A histidine, set just ahead of a proline and a tyrosine in a loop, is the landmark of this site on a DUF4440 domain-containing protein from Actinomycetes. The binder was a 122-residue nanobody, numbered here sequentially along its chain. All structures and changes in binding came from computation on predicted interfaces, and none was measured.

Target: MPGTDHGIVRDVLDEWKAGIDAHDPARVAAVFTDDAVFQGLHPYTVGRDGVFAYYDGQPQGLTVTYRVEEVRRPADGVLLGYGRADFTRADGTMIPLMLGVVVIHTGDGWRIQQYQVSAVPS

Starting nanobody: EVQLQASGGGLVQAGGSLRLSCAASGSFFSVLHMAWYRQSPGKERELVAKSSALGTEYADSVKGRFTISNDAAKNTVDLQMNSLKPEDTAVYYCNAVVVDRSGRRIRVLDVWGQGTQVTVSS

Predicted complex (target, then binder):
């Protein structure tokens, strides 16, 4: 059960990562639900359009690595994921972030319904 | 409503410098990113420089000569253009992608300025 839940969260984040690494904001946005609450390094947006716009605006060559630290299943079809997301610019500089997601099971598969980053605590 | 006001264009000799400025005004919650584009006669509009939460990006043709900077307190984005060449002659447009929460819903708006002419003589 916990390994399966971690696997689900990782599969969703792998698709998110693939879209970011390819600079394909439509692919990134498709990982989210159409009502997703999304908070990157700007005040939040709601819906796939905000996710698209946020990642479309990032520089070419941006990549991300992540590590899932915690997973919870508060209800059937709902997973909480928490961990790290480290964004690396084309010049090699890195932006380390904490990442929290709510992932829900839809008719089309698992999608992110809430996404929030914050600074890594010092 | 959101408006972008660009200024600073003009005529300059090759090798010279100009600084373009763009100010965003109106009712909006936040700016996701701001950019400068340009369009020469007979060509498509092209990205010159973009500033976003995760970094900046420059067209290859302007790297090392142009610098984008923003002032979040003033909602401005500037483009410092050094070592200007005749091929830099174009209408320069500022662009912002903003989040509007002043209405009943959250919207992402793609806003464009009116353009400012830059002419570089040989």
């Amino acid at each position: 059960m916990p390994g399966t839940d971690h696997g689900i969260v990782r599969d969703v984040l792998d698709e998110w990562k693939a879209g970011i690494d390819a600079h394909d904001p439509a692919r990134v946005a498709a990982v989210f639900t159409d009502d997703a609450v999304f908070q990157g390094l700007h005040p939040y947006t709601v819906g796939r359009d905000g996710v698209f716009a946020y990642y479309d605006g990032q520089p070419q060559g941006l990549t991300v690595t992540y590590r899932v630290e915690e997973v919870r299943r508060p209800a059937d079809g709902v997973l909480l994921g928490y961990g790290r997301a480290d964004f690396t610019r084309a010049d090699g500089t890195m932006i380390p972030l904490m990442l929290g997601v709510v992932v829900i099971h839809t008719g089309d598969g698992w999608r992110i319904q809430q996404y929030q980053v914050s600074a890594v605590p010092s | 409503e959101v408006q972008l006001q660009a200024s600073g264009g003009g005529l300059v000799q090759a090798g010279g410098s100009l600084r373009l400025s763009c100010a965003a005004s109106g009712s909006f919650f936040s700016v996701l990113h701001m950019a400068w584009y340009r369009q020469s006669p007979g060509k498509e509009r092209e990205l010159v420089a973009k500033s976003s939460a995760l970094g900046t990006e420059y067209a290859d043709s302007v790297k090392g000569r142009f610098t984008i900077s923003n002032d979040a307190a003033k909602n401005t984005v500037d483009l410092q253009m050094n070592s200007l060449k005749p091929e830099d002659t174009a209408v320069y447009y500022c662009n912002a992608v903003v989040v509007d929460r002043s209405g009943r819903r959250i919207r992402v708006l793609d806003v464009w300025g009116q353009g400012t002419q830059v002419t570089v003589s040989s």

At the start, CDR1 lay against the target's His42, Pro43 and nearby helix, CDR2 reached across target residues 56 to 62, and CDR3 met Tyr44 and Thr45. Each mutant was built on the best design so far, compared with it, and kept only if it came out ahead.

The predicted effect of L32N/L54V on binding was strongly detrimental. The model could not place this mutant reliably. The binder's Leu32 had rested on the target's His42, while its Leu54 had nestled among Leu41, Gln58, Leu62, Phe87 and Ile95. Both swaps gave up nonpolar surface, so either could have been responsible.

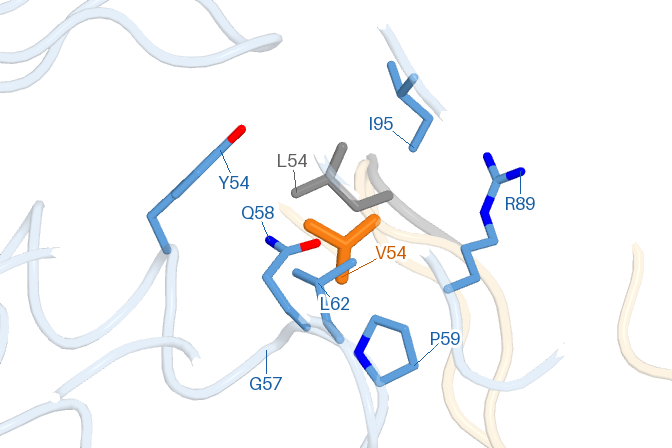
L54V laid onto the earlier pose near the target's Tyr54, Leu62 and Ile95, with the old side chain gray, the new one orange and target residues blue. In every panel, a dashed line is a polar contact in that particular model; the description keeps to bonds found in a majority of the models.

The G55E mutant was a far weaker predicted hit, also without a dependable pose. Gly55 in CDR2 had only grazed the target's Pro59 and Arg89. Glutamate might have paired with that arginine, but the position may have needed glycine's small size or backbone freedom.

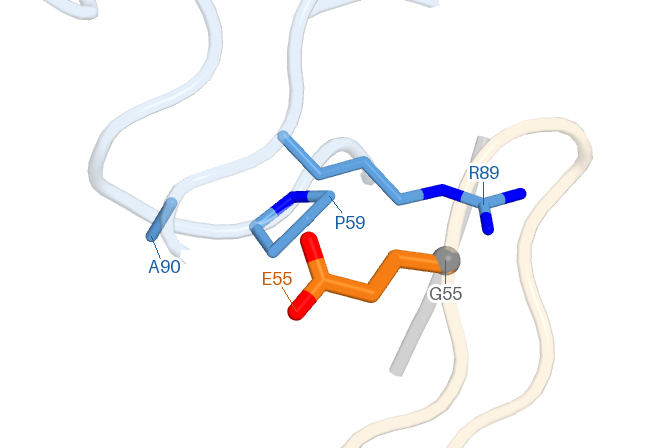
G55E beside the target's Pro59, Arg89 and Ala90.

With L54V/V97T installed, the nanobody was expected to be a much poorer binder, and its placement was uncertain. Val97 in CDR3 had merely brushed the target's Ala53. That made the shortening of Leu54, which reached into a hydrophobic pocket, the likelier cause, though it was not isolated.

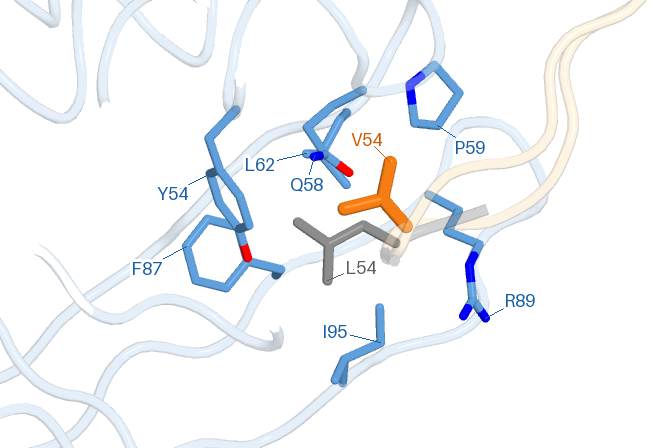
L54V laid onto the earlier pose among the target's Leu62, Phe87 and Ile95.

On this prediction, L32Y/L54I made binding far weaker. No trustworthy complex emerged. Tyrosine may have crowded the target's His42, or isoleucine, branching nearer the backbone than leucine, may have fitted poorly against Leu62 and Phe87.

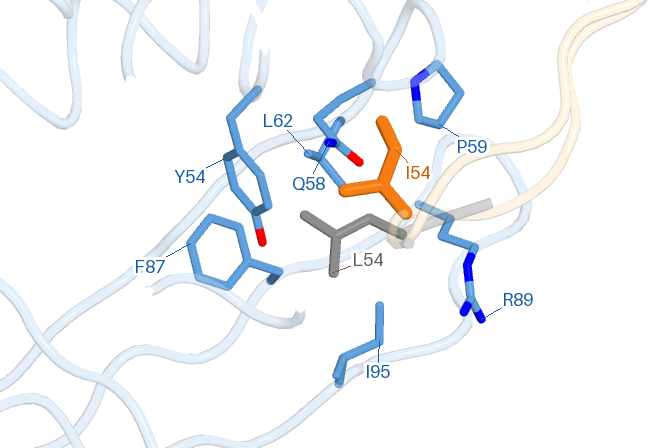
L54I laid onto the earlier pose near the target's Gln58, Leu62 and Phe87.

V99M/R101K, both in CDR3, sharply reduced predicted affinity. Val99 had leaned on the target's Thr45, and Arg101 had lain along Tyr44 and hydrogen-bonded to its backbone. Methionine is longer than valine and lysine lacks arginine's flat guanidinium, but with the pose unresolved neither could be singled out.

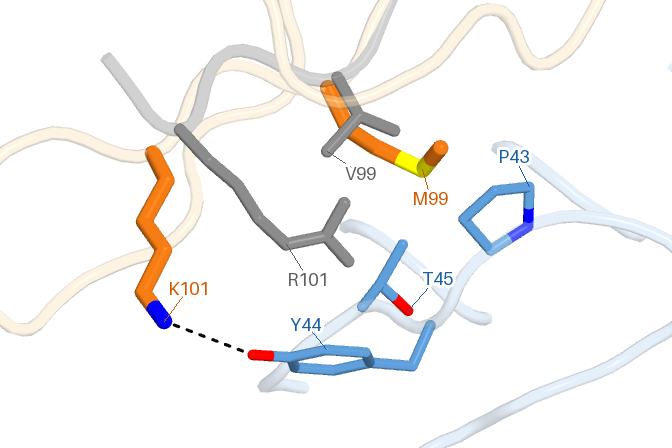
V99M/R101K beside the target's Pro43, Tyr44 and Thr45.

The modelled effect of S52N was very unfavorable. Ser52 in CDR2 had hydrogen-bonded to the target's Gln58 and the backbone of Gly57. The mutant found no convincing fit, suggesting that asparagine, though also polar, was too large for so close an approach.

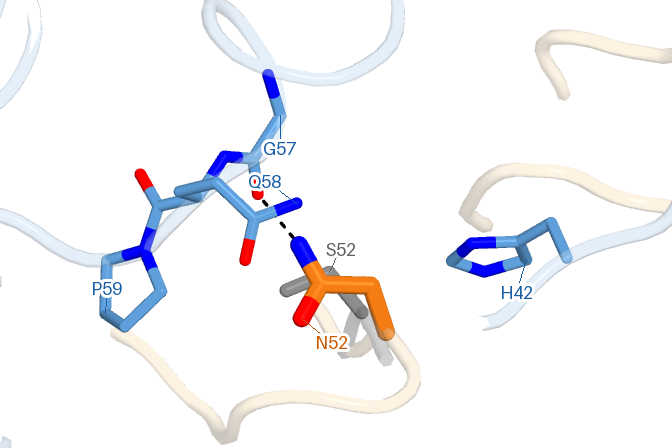
S52N near the target's His42, Gly57 and Gln58.

F29Y/E57D gave a stronger predicted hit and became the best design so far. In CDR1, Tyr29 settled against the target's Pro43 and Tyr44, where phenylalanine had made no steady contact. In CDR2, Asp57 kept glutamate's contacts with Pro59 and Gln60, including a hydrogen bond to the Gln60 backbone. Elsewhere, Leu32 reached the target's Ala53, Leu54 traded Leu41 for Tyr54, and Ser52 and Leu54 lost their hydrogen bonds to Gln58. The new ring contact plausibly helped, but the credit could not be divided.

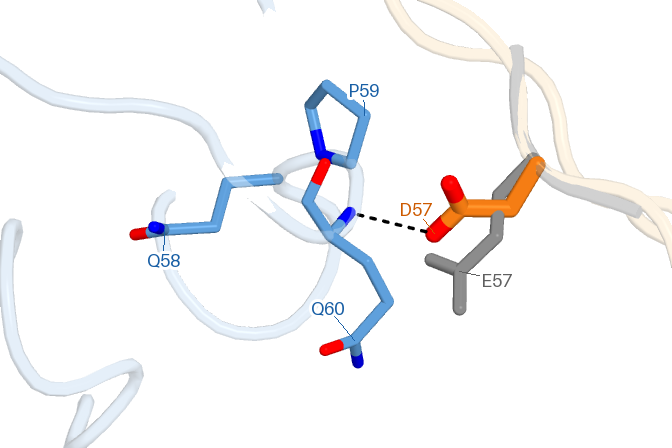
E57D beside the target's Gln58, Pro59 and Gln60.

Carrying L32Y/G55R, the nanobody was predicted to be a far inferior binder. It could not be positioned with confidence. Both swaps added bulk, one where Leu32 sat against the target's His42 and Ala53, the other where Gly55 skirted Pro59 and Arg89. The new arginine may also have been repelled by Arg89.

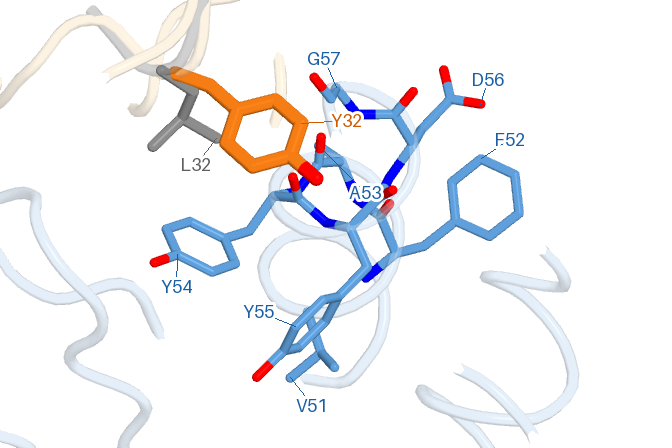
L32Y laid onto the earlier pose near the target's Phe52, Ala53 and Tyr54.

By the model's estimate, L54N/D57E weakened binding greatly and left no reliable pose. Glu57 had been accommodated in the starting design, so suspicion fell mainly on Asn54, a polar amide where leucine had met the target's Tyr54, Leu62 and Phe87.

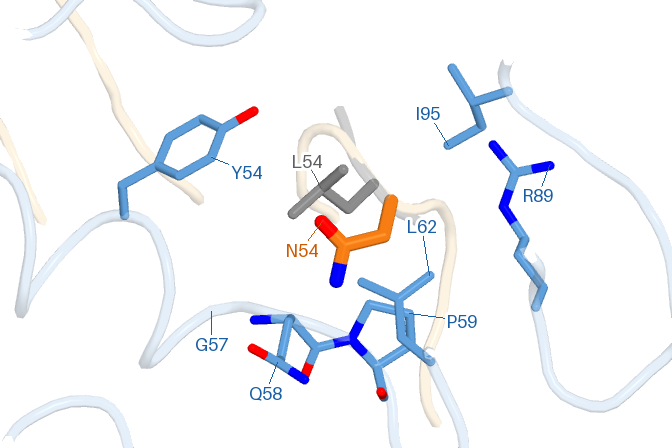
L54N laid onto the earlier pose near the target's Tyr54, Leu62 and Arg89.

I106Q enhanced predicted affinity and was carried forward. Ile106 in CDR3 had touched the target's Tyr44 and Val46. Glutamine instead lay against Thr45 and Val46 and hydrogen-bonded to the Val46 backbone, while the binder's Arg101 gained packing against Tyr44. The amide probably suited this loop because it could satisfy a backbone group, which isoleucine's side chain cannot do.

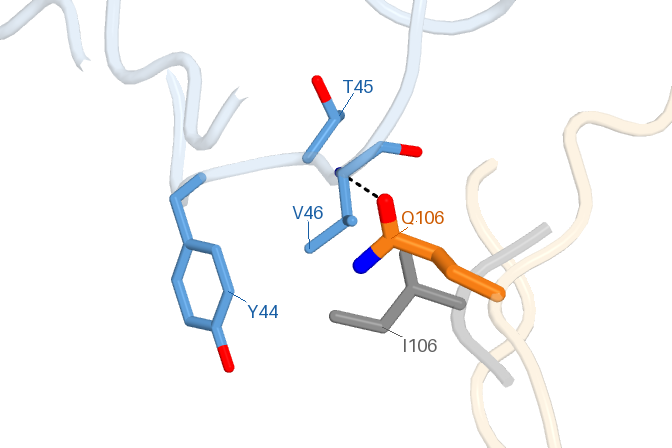
I106Q beside the target's Tyr44, Thr45 and Val46.

The computed effect of L32V was roughly neutral, and leucine stayed. Valine preserved the contacts with the target's His42 and Ala53, along with the backbone hydrogen bond to His42. A smaller aliphatic side chain apparently sufficed here.

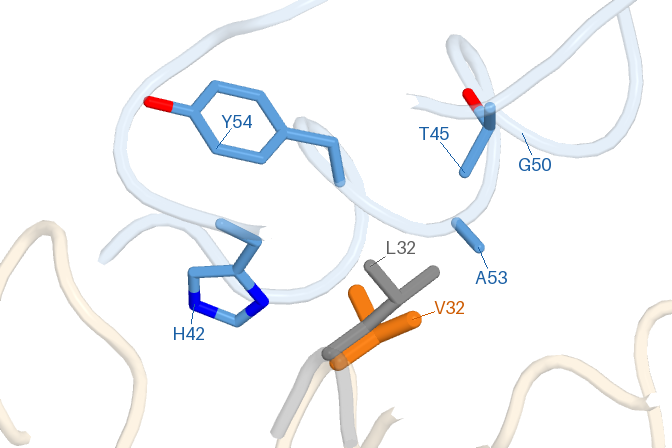
L32V near the target's His42, Thr45 and Ala53.

The F28I/Y29F mutant was a stronger hit in the model and became the best design so far. Position 28 in CDR1 made no steady target contact before or after. The restored Phe29 held the target's Pro43 and Tyr44, so that contact did not require a hydroxyl. Leu32 lost its backbone hydrogen bond to His42, and Arg101 its packing against Tyr44. These contacts did not explain the gain; a change in the shape of CDR1 was one possibility.

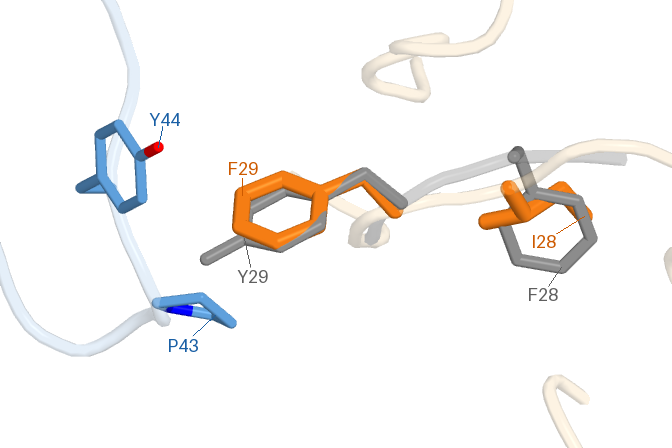
F28I/Y29F with the target's Pro43 and Tyr44.

With D57E/Q106I installed, restoring both starting residues, the binder was expected to be far inferior. Glu57 made the same contacts as aspartate. Ile106 touched the target's Tyr44, Thr45 and Val46 but forfeited the hydrogen bond to Val46. Phe29 also left Pro43 and Tyr44, and gains by Val99 at Thr45 and Arg101 at Tyr44 did not compensate. This fitted the earlier benefit of Gln106, though Glu57 may have shared the blame.

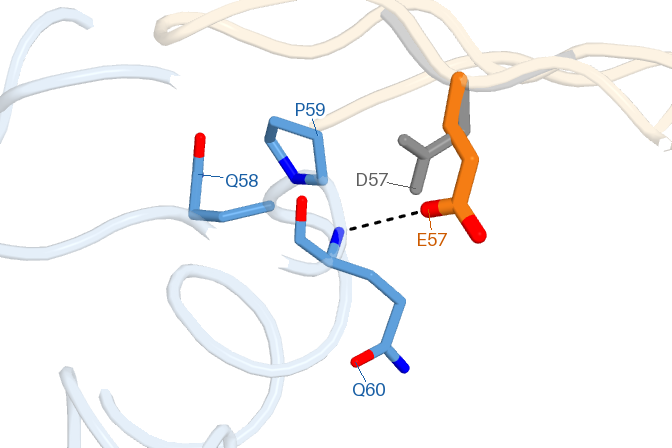
D57E beside the target's Gln58, Pro59 and Gln60.

On this prediction, G55Y made binding much weaker. Tyrosine engaged the target far more than glycine had, lying against Gln58, Pro59 and Arg89 and hydrogen-bonding to the Gly57 backbone. The binder also gained backbone hydrogen bonds to His42, and Leu54 regained Leu41. However, Phe29 lost Pro43 and Tyr44, and Leu32 no longer packed against His42. Making room for the ring may have shifted the nanobody at CDR1's expense.

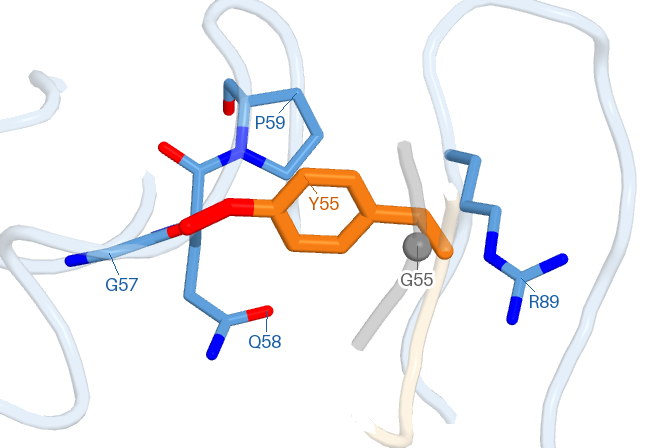
G55Y among the target's Gly57, Gln58, Pro59 and Arg89.

V97W/V108Y, both in CDR3, steeply reduced computed affinity. Trp97 pressed on the target's Ala53, which valine had only skimmed. Tyr108 spread from Asp49 to Thr45 and Gly50 and hydrogen-bonded to the Val46 backbone, and Gln106 added a bond to the Tyr44 backbone. Yet Leu54 lost touch with the target's Phe87, so the added bulk may have levered CDR2 partly out of its pocket.

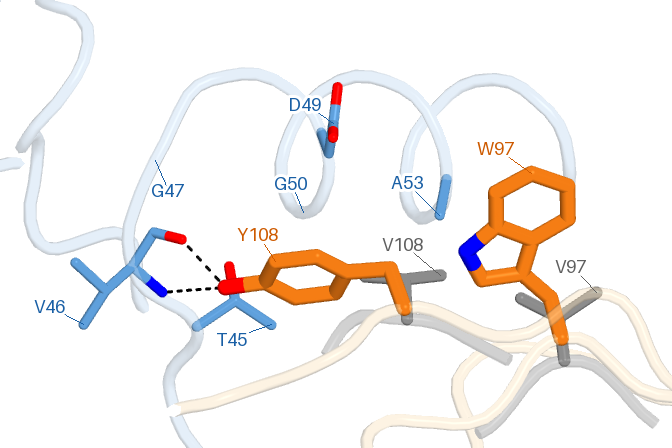
V97W/V108Y near the target's Thr45, Val46, Asp49, Gly50 and Ala53.

The predicted effect of S52N/G55S was severely detrimental, with no credible complex. S52N alone had already done this to the starting design, perhaps by disturbing the hydrogen bond to the target's Gly57. The mutant therefore said little about serine at position 55.

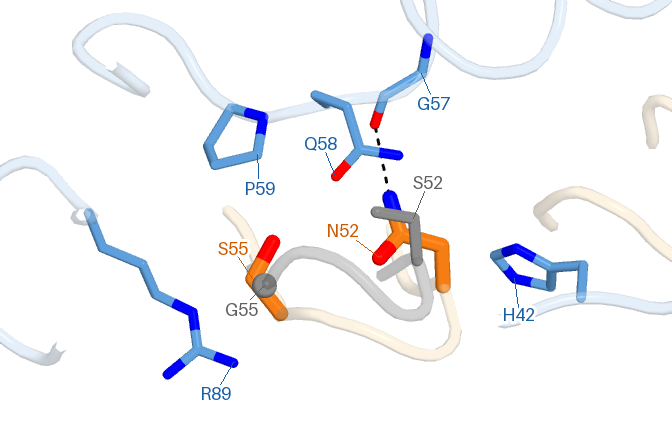
S52N/G55S near the target's Gly57, Gln58, Pro59 and Arg89.

H33G gave a much weaker predicted hit. His33 in CDR1 had hydrogen-bonded to the backbone of the target's Ala53 and rested against Gly57, whereas glycine made no lasting contact. Phe29 lost Pro43 and Tyr44, and Leu32 lost Ala53, although Arg101 gained contacts with Tyr44. The histidine probably braced CDR1 against the helix.

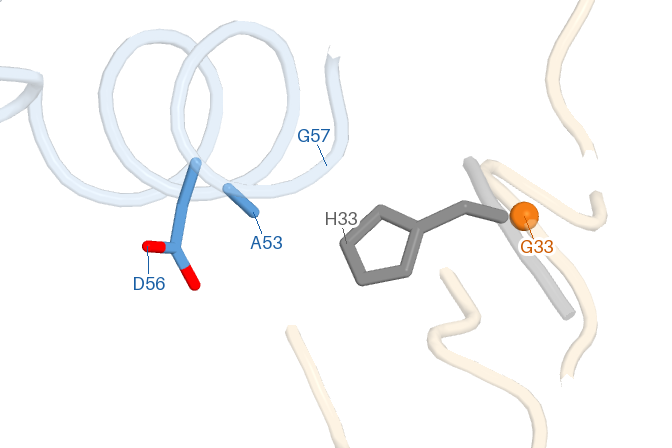
H33G beside the target's Ala53, Asp56 and Gly57.

The best design overall was the one reached with F28I/Y29F, which differed from the start by F28I/E57D/I106Q. Its predicted binding was far better than the starting nanobody's, and its interface was modelled with confidence.

Final nanobody: EVQLQASGGGLVQAGGSLRLSCAASGSIFSVLHMAWYRQSPGKERELVAKSSALGTDYADSVKGRFTISNDAAKNTVDLQMNSLKPEDTAVYYCNAVVVDRSGRRQRVLDVWGQGTQVTVSS

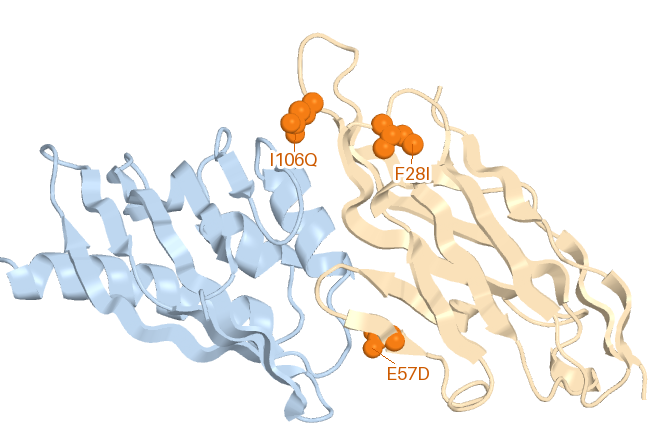
The final complex, with the target pale blue, the binder pale orange and side chains that differ from the start as orange spheres.

For this target, the predictions favored a leucine at binder position 54, seated among the target's Tyr54, Gln58, Leu62 and Phe87, although it was never swapped alone. Around it they favored a small Ser52 bonded to the Gly57 backbone, glycine at 55 and, less certainly, aspartate at 57. In CDR1 they favored His33 against the helix, leucine or valine at 32 against His42, and an aromatic ring at 29 against Pro43 and Tyr44, with Ile28 in the best combination. In CDR3, Gln106 bonded to the Val46 backbone was the clearest single gain, and Arg101 at Tyr44 seemed worth keeping. They argued against enlarging 52 or 55, stripping the side chain from 33, and placing large aromatics at 97 and 108 together, even where the extra bulk made new contacts.